# A helical minibinder against an Asp23/Gls24 family protein

The starting design is a 93-residue minibinder that lays its first two helices against a largely helical face of its target, an Asp23/Gls24 family envelope stress response protein from Bacillaceae. All structures and binding effects here are model predictions, not experimental findings.

Target sequence: MALKMRRSVVGMVRKSLENGSLYIKNDVLAMIASICAEETEGVTIVSGLKDGVSSILHRNFHKNGITVIEEEEGIALEVKIAVEYGLEIKKTCERLQQAILHEIKSMTDISVSSLTIKVEGLTNSKVLVTN

Starting binder: SDEEEAEKIEEKMMKIVEGFLKDLSKDKKATPKERREVYKHLKILLMIILGSKNGMIPDKEEVRETFKYLKKRAKNPEIRKAIEEVEKAYFPD

Modelled complex:
Amino acid sequence: MALKMRRSVVGMVRKSLENGSLYIKNDVLAMIASICAEETEGVTIVSGLKDGVSSILHRNFHKNGITVIEEEEGIALEVKIAVEYGLEIKKTCERLQQAILHEIKSMTDISVSSLTIKVEGLTNSKVLVTN
Amino acid sequence: SDEEEAEKIEEKMMKIVEGFLKDLSKDKKATPKERREVYKHLKILLMIILGSKNGMIPDKEEVRETFKYLKKRAKNPEIRKAIEEVEKAYFPD
């Protein structure tokens, strides 16, 4: 563990650091993506799914429809959503993608090597009803 | 031990963010403007968690306003209590 600061608010990981590493909790990254999805019109996160690209790998983190995959030079993200019926799926996904990439870069300066948006279904003009 | 206390505060902040996101996903009455205001303050909590590394630490008054706003907005008593505990850790006076 490379960073010598041991304060609880310190936990960012960036591979570009020469003599240390910054560690960012995967929870924080997933929360940023979740907020972006909530802010994007016509997008509802599909939560409750446990599926991840590499669920047997300990470097995967799954929370509320967000999968964070730790990589050598940053992260890969997978976001599962439903799109409001009547909206163009491609444009809606592009808006979400741009929002997530912007916020992750702005708030953390972490590189996102890939961002996969999986459209799992459609909603009827409103947010999906959940239990 | 200082590190353990700070880590507990960070965990509580994450719980607050999670709690609000969960509550807002179920709140059909919240307007888009109200949602954006909540998201703004949740991002401030996340920036506090990240702050020592990105150099974008919110000033003391923004943090105080965020705790005040989120306490007033919280519908879940457990989340409100978590906010009060975090606030007391930041502003013990």

The binder's Met14, Val17, Leu21, Leu46 and Leu50 cover a hydrophobic strip that includes the target's Val28, Met31, Ile35 and Met107. Around it, binder Glu10 pairs with target Lys25, binder Glu18 with target Lys63, and binder Lys43 with target Glu39 and Glu103. Each candidate is built on the best design so far, the incumbent, and its mutations are always in the binder.

## The flanking salt bridges

The first candidate changes alanine 6 to asparagine, lysine 43 to histidine and serine 52 to alanine, and shows a large loss of predicted affinity. The model cannot place it reliably. Of these residues, only Lys43 had steady contacts, touching target Ile35 and bridging to Glu39 and Glu103. A shorter, mostly neutral histidine would probably struggle to replace it.

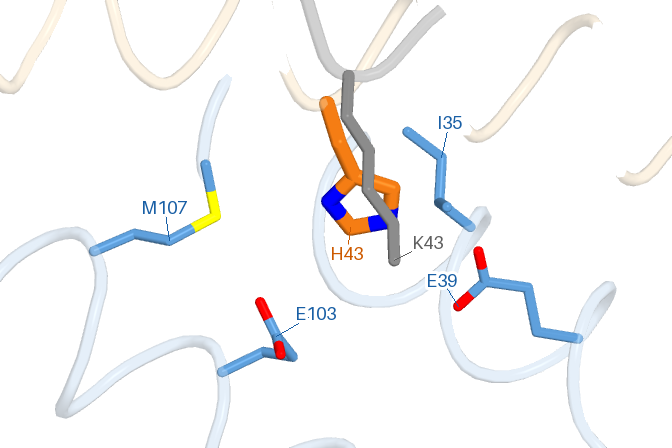
Lysine 43 to histidine near target Ile35, Glu39, Glu103 and Met107, with the old side chain gray, the new one orange and target residues blue. Here and below, any dashes link polar atoms that lie close in one sampled model; the text follows the consensus of the predictions, so the two can differ.

With glutamate 10 to aspartate, lysine 43 to serine and tyrosine 90 to phenylalanine, the complex is predicted to be far weaker than the incumbent's. Again no dependable placement emerges. Tyr90 had no lasting contact, but both other mutations disturb salt bridges, and serine offers the target's glutamates neither reach nor charge.

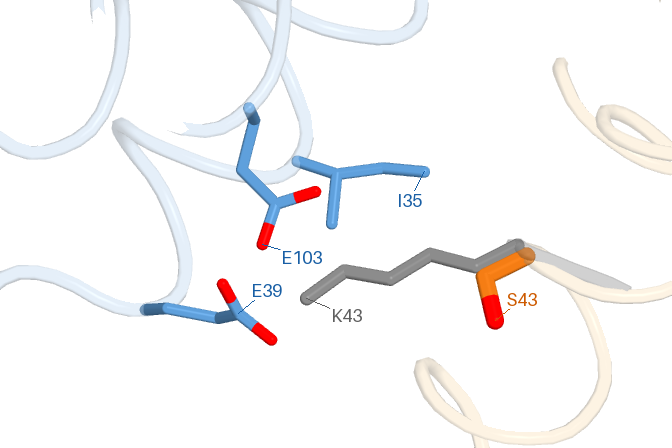
Lysine 43 to serine, overlaid on the earlier pose, with target Ile35, Glu39 and Glu103.

According to the prediction, glutamate 10 to aspartate with isoleucine 49 to tyrosine leaves the binder about as good at holding the target. The binder moves: Asp10 loses target Lys25 and Met14 leaves target Asp27, while Tyr49 rests against target Val28, which isoleucine only grazed. Aspartate is tolerable here, which points suspicion for the previous loss toward Ser43. The starting design remains the incumbent.

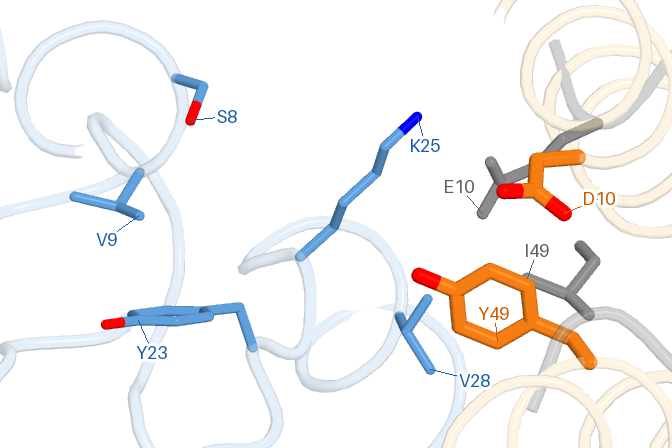
Isoleucine 49 to tyrosine and glutamate 10 to aspartate, with target Val9, Tyr23, Lys25 and Val28.

## The middle of helix 1

When glutamate 18 to proline, leucine 21 to tyrosine and lysine 28 to arginine are introduced, predicted binding declines sharply. Pro18 gives up the bridge to target Lys63 and probably strains the helix. Tyr21 trades target Ile35 for a hydrogen bond to Ser34, and Arg28 stays clear of the interface. In the displaced complex, binder Tyr39 also loses its hydrogen bond to target Glu38.

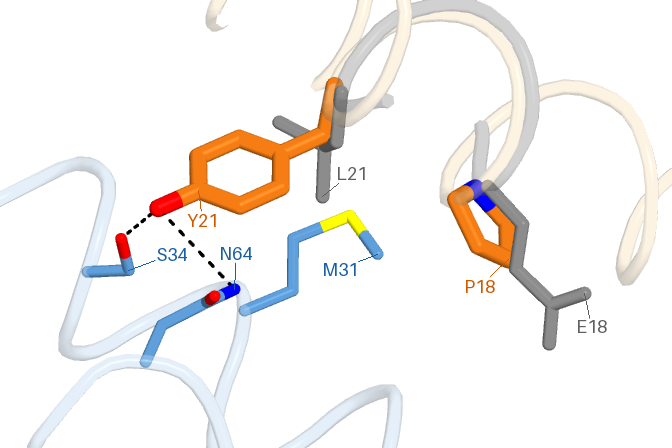
Leucine 21 to tyrosine and glutamate 18 to proline, old binder overlaid on the new pose, with target Met31, Ser34 and Asn64.

Compared with the incumbent, a candidate carrying glutamate 18 to valine, leucine 21 to methionine and leucine 42 to phenylalanine loses predicted affinity. Met21 spreads across target Met31, Ser34, Ile35 and Glu38, and Phe42 meets Ile35 more fully than leucine did. The added packing apparently cannot offset the shifted seating and Val18's loss of the bridge to target Lys63.

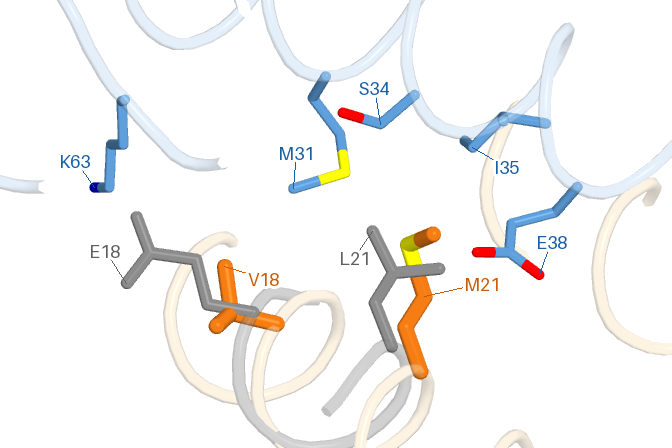
Leucine 21 to methionine and glutamate 18 to valine, with target Met31, Ser34, Ile35, Glu38 and Lys63.

## The hydrophobic strip

The candidate with methionine 14 to proline, isoleucine 49 to glycine and leucine 50 to arginine is modelled to bind far less tightly, and its position is uncertain. Proline and glycine both tend to destabilize helices, while arginine brings a charge to where Leu50 nestled among target Ile24, Val28, Met107 and Thr108. Any of these could be responsible.

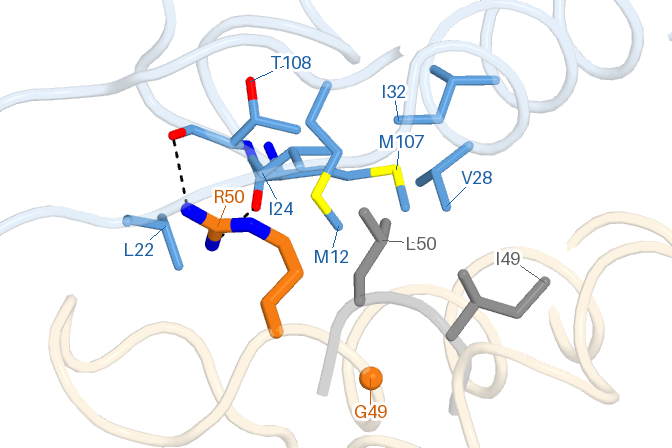
Leucine 50 to arginine and isoleucine 49 to glycine, with target Ile24, Val28, Met107 and Thr108.

By the prediction, isoleucine 16 to alanine with methionine 47 to arginine makes the binder better at holding the target. Position 16 has no stable contact either way. Met47 only brushed target Met107, whereas Arg47 lies against it and hydrogen-bonds to Ser106. A long stem with a polar tip plausibly suits this edge of the strip, though the mutations are not tested apart. Despite a shift that costs binder Tyr39 its hydrogen bond, both are carried forward in the new incumbent.

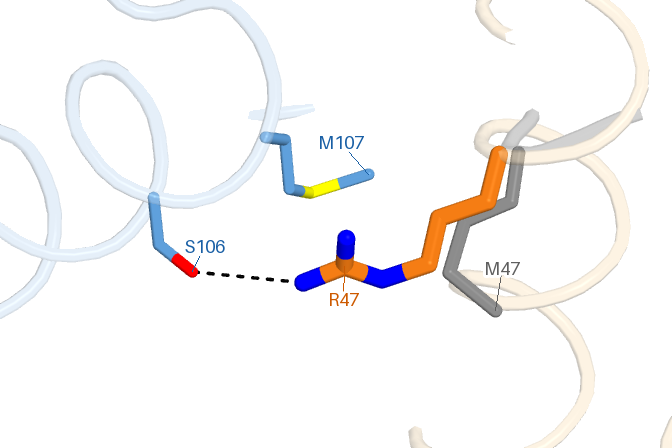
Methionine 47 to arginine, with target Ser106 and Met107.

When methionine 14 and leucine 50 both change to phenylalanine, computed binding drops steeply. Phe14 keeps target Val28 but loses Asp27 and Met31, Phe50 exchanges Val28 for Leu22, and binder Leu46 comes away from target Ile32. The rigid rings seem to fit the strip poorly, even though binder Arg47 gains a salt bridge to target Glu103.

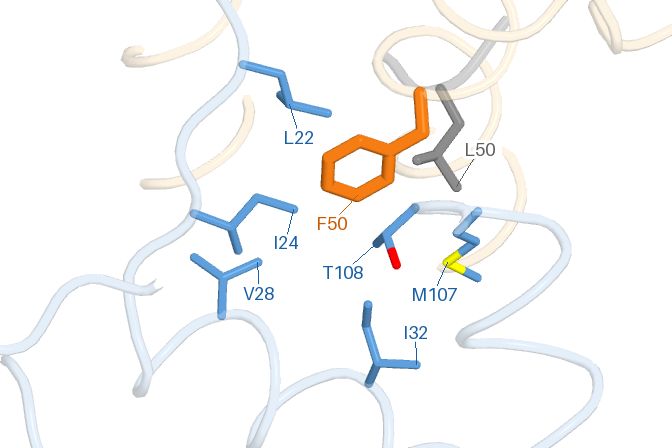
Leucine 50 to phenylalanine, old binder overlaid on the new pose, with target Leu22, Ile24, Val28 and Met107.

Against the incumbent, the candidate with glutamate 18 to tryptophan, serine 25 to glutamate and leucine 46 to serine shows a large predicted loss of affinity. Trp18 covers a broad patch and hydrogen-bonds to target Asp27, but cannot form the Lys63 salt bridge. Glu25 puts a negative charge beside target Glu38, and Ser46 only skims target Met31 and Ile32, which leucine covered. These costs presumably outweigh the ring's contacts.

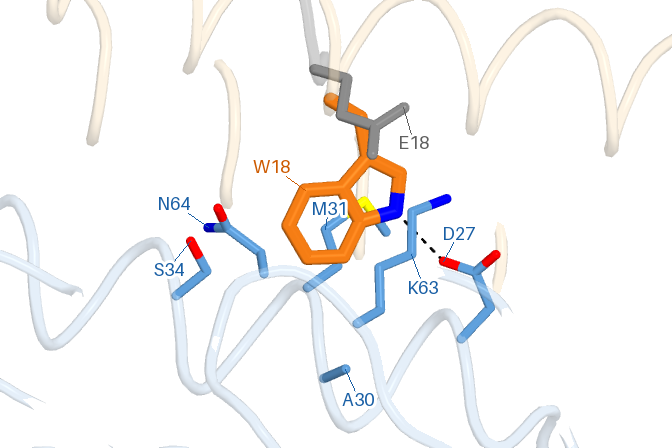
Glutamate 18 to tryptophan, with target Asp27, Met31, Ser34, Lys63 and Asn64.

## Along the length of helix 1

With glutamate 7 to methionine, glutamate 10 to leucine and methionine 14 to alanine, the complex is predicted to be tighter than the incumbent's. Met7 engages target Ser16, Ser21 and Ile24, where glutamate held nothing. Leu10 exchanges the bridge to target Lys25 for contact with Val13, while Ala14 retains only a light touch on target Asp27 and Met31.

The binder reseats, bringing its Asp2 onto target Met12, Leu21 onto Met31 and Leu46 onto Val28, though Leu46 leaves Ile32 and Leu50 leaves Ile24. I suspect the smaller alanine lets the new nonpolar side chains settle in, but their contributions cannot be separated. All three mutations pass into the new incumbent.

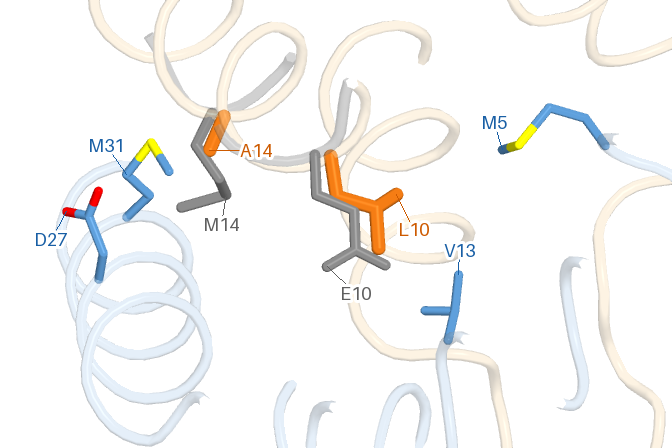
Methionine 14 to alanine and glutamate 10 to leucine, old binder overlaid on the new pose, with target Met5, Val13, Asp27 and Met31.

The model finds that glutamate 3 to methionine with leucine 21 to histidine makes the binder worse at holding the target. Met3 firms up a marginal contact with target Ser16. His21 hydrogen-bonds to target Ser34 and keeps Ile35 but leaves Met31, and binder Lys43 slips off Ile35. The polar contact looks like a poor exchange for leucine's packing.

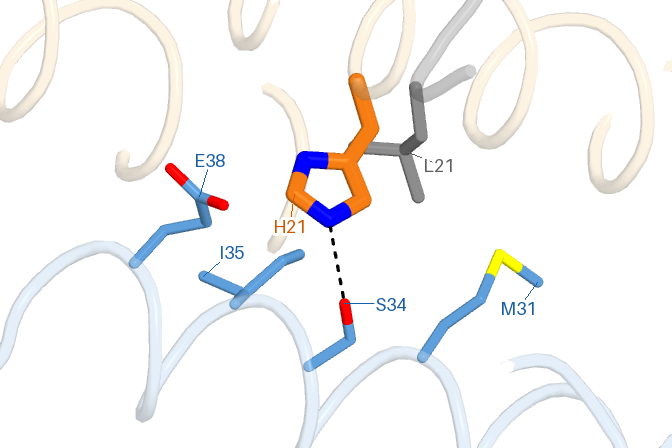
Leucine 21 to histidine, with target Met31, Ser34, Ile35 and Glu38.

When leucine 21 to phenylalanine, lysine 22 to asparagine and methionine 56 to lysine are introduced, predicted binding declines. Positions 22 and 56 remain off the interface. Phe21 reaches target Ser34, Ile35 and Glu38 but also abandons Met31, suggesting that shape matters here as well as hydrophobicity.

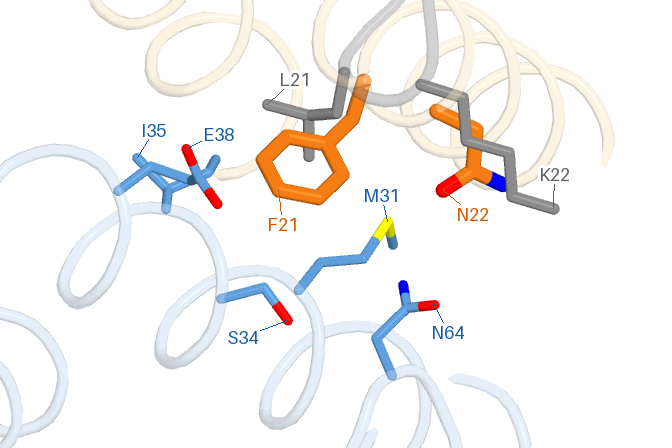
Leucine 21 to phenylalanine and lysine 22 to asparagine, with target Met31, Ser34, Ile35 and Glu38.

Relative to the incumbent, the binder carrying aspartate 2 to tryptophan, glutamate 5 to tyrosine and alanine 89 to methionine loses much predicted affinity. It docks differently, with position 2 moving from target Met12 to Leu17. Neither Tyr5 nor Met89 holds the target, whose Met5 was lightly touched by Ala89. These few contacts do not explain so large a loss.

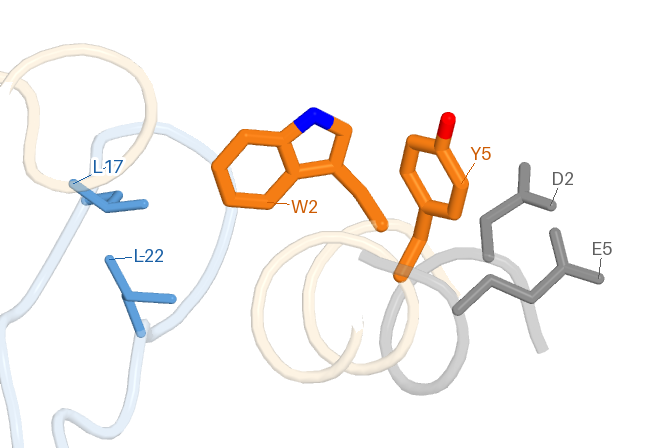
Aspartate 2 to tryptophan and glutamate 5 to tyrosine, old binder overlaid on the new pose, with target Leu17 and Leu22.

## The rim of the interface

The complex with tyrosine 39 to valine and lysine 53 to asparagine is predicted to be much weaker than the incumbent's. Tyr39 lay across target Ile35, Glu38 and Glu39, and Lys53 formed a salt bridge with target Asp109. Neither shorter replacement holds on, and in the shifted complex binder Leu46 and Arg47 lose target Val28 and Met107, respectively. Reach probably matters at both ends of helix 2.

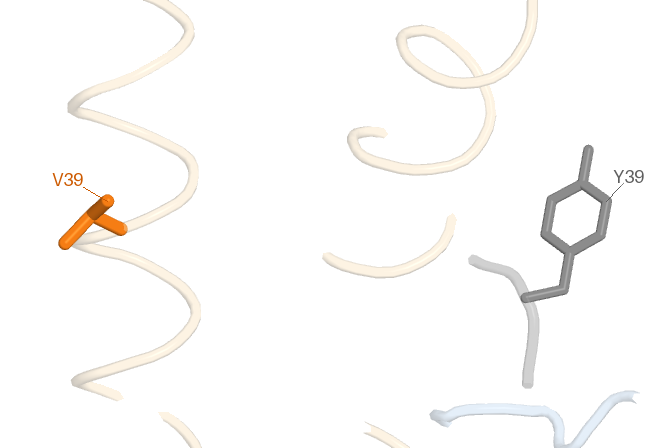
Tyrosine 39 to valine, old binder overlaid on the new pose, with no target residue near enough to draw.

According to the prediction, glutamate 5 to arginine with serine 52 to leucine makes the binder neither appreciably better nor worse at holding the target. Position 5 still makes no lasting contact. Leu52 leans on target Arg14, which serine only grazed, and binder Leu50 picks up target Lys25. These contacts seem to add little, and the incumbent stays.

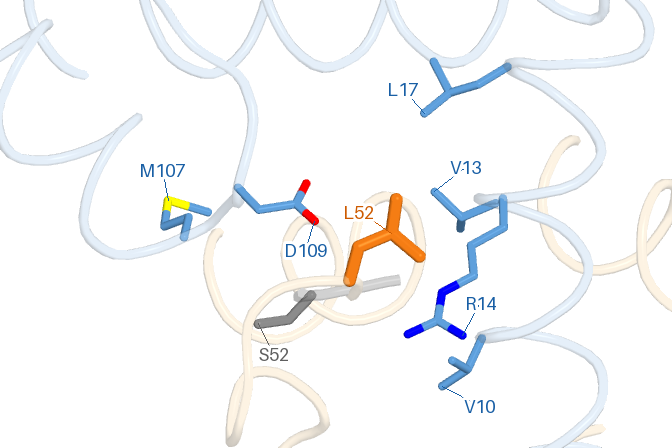
Serine 52 to leucine, with target Val13, Arg14, Leu17 and Asp109.

When glutamate 5 to leucine, glutamate 18 to lysine and leucine 21 to valine are introduced, modelled binding falls sharply. Leu5 finds target Met5, but Lys18 faces target Lys63 with a positive charge, probably turning attraction into repulsion. The shorter Val21 keeps target Ile35 and loses Met31, and binder Lys43 comes off Ile35.

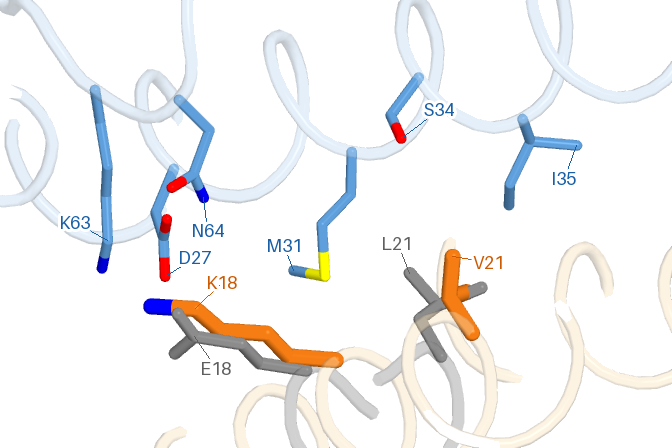
Glutamate 18 to lysine and leucine 21 to valine, with target Asp27, Met31, Ile35 and Lys63.

## What the target wants

The best design overall combines glutamate 7 to methionine, glutamate 10 to leucine, methionine 14 to alanine, isoleucine 16 to alanine and methionine 47 to arginine. Its interface is modelled with confidence, and it is predicted to bind better than the start.

Final binder: SDEEEAMKILEKMAKAVEGFLKDLSKDKKATPKERREVYKHLKILLRIILGSKNGMIPDKEEVRETFKYLKKRAKNPEIRKAIEEVEKAYFPD

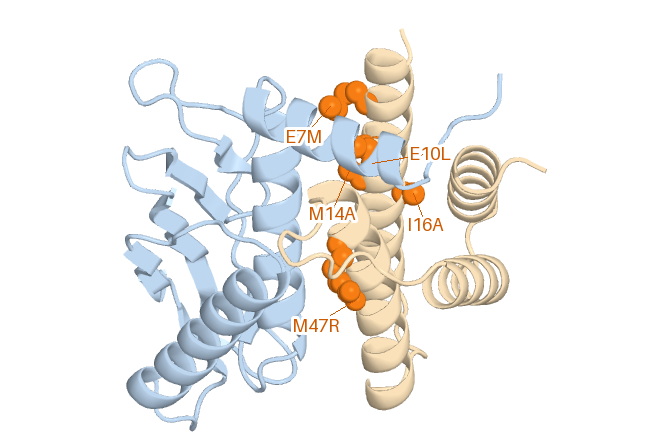
The final complex, target pale blue and binder pale orange, with side chains that differ from the start as orange spheres.

Because mutations came in groups, preferences at individual positions are inferences. The predictions favor an aliphatic center, with binder Val17, Leu21, Leu46 and Leu50 covering target Val28, Met31 and Ile35. Every candidate replacing Leu21 fared worse. Earlier in helix 1, they favor nonpolar Met7 and Leu10, facing target Ile24 and Val13, together with a small Ala14.

Around that center, they favor long, complementary side chains on the binder: Glu18 for target Lys63, Lys43 for target Glu39 and Glu103, Arg47 along target Met107, Lys53 for target Asp109, and Tyr39 across target Ile35 and Glu38.

They disfavor proline in helix 1, rings at binder positions 14, 21 and 50, polar residues at 46 and 50, and surrendering the salt bridges at 18 and 43, even for a side chain that touches more of the target.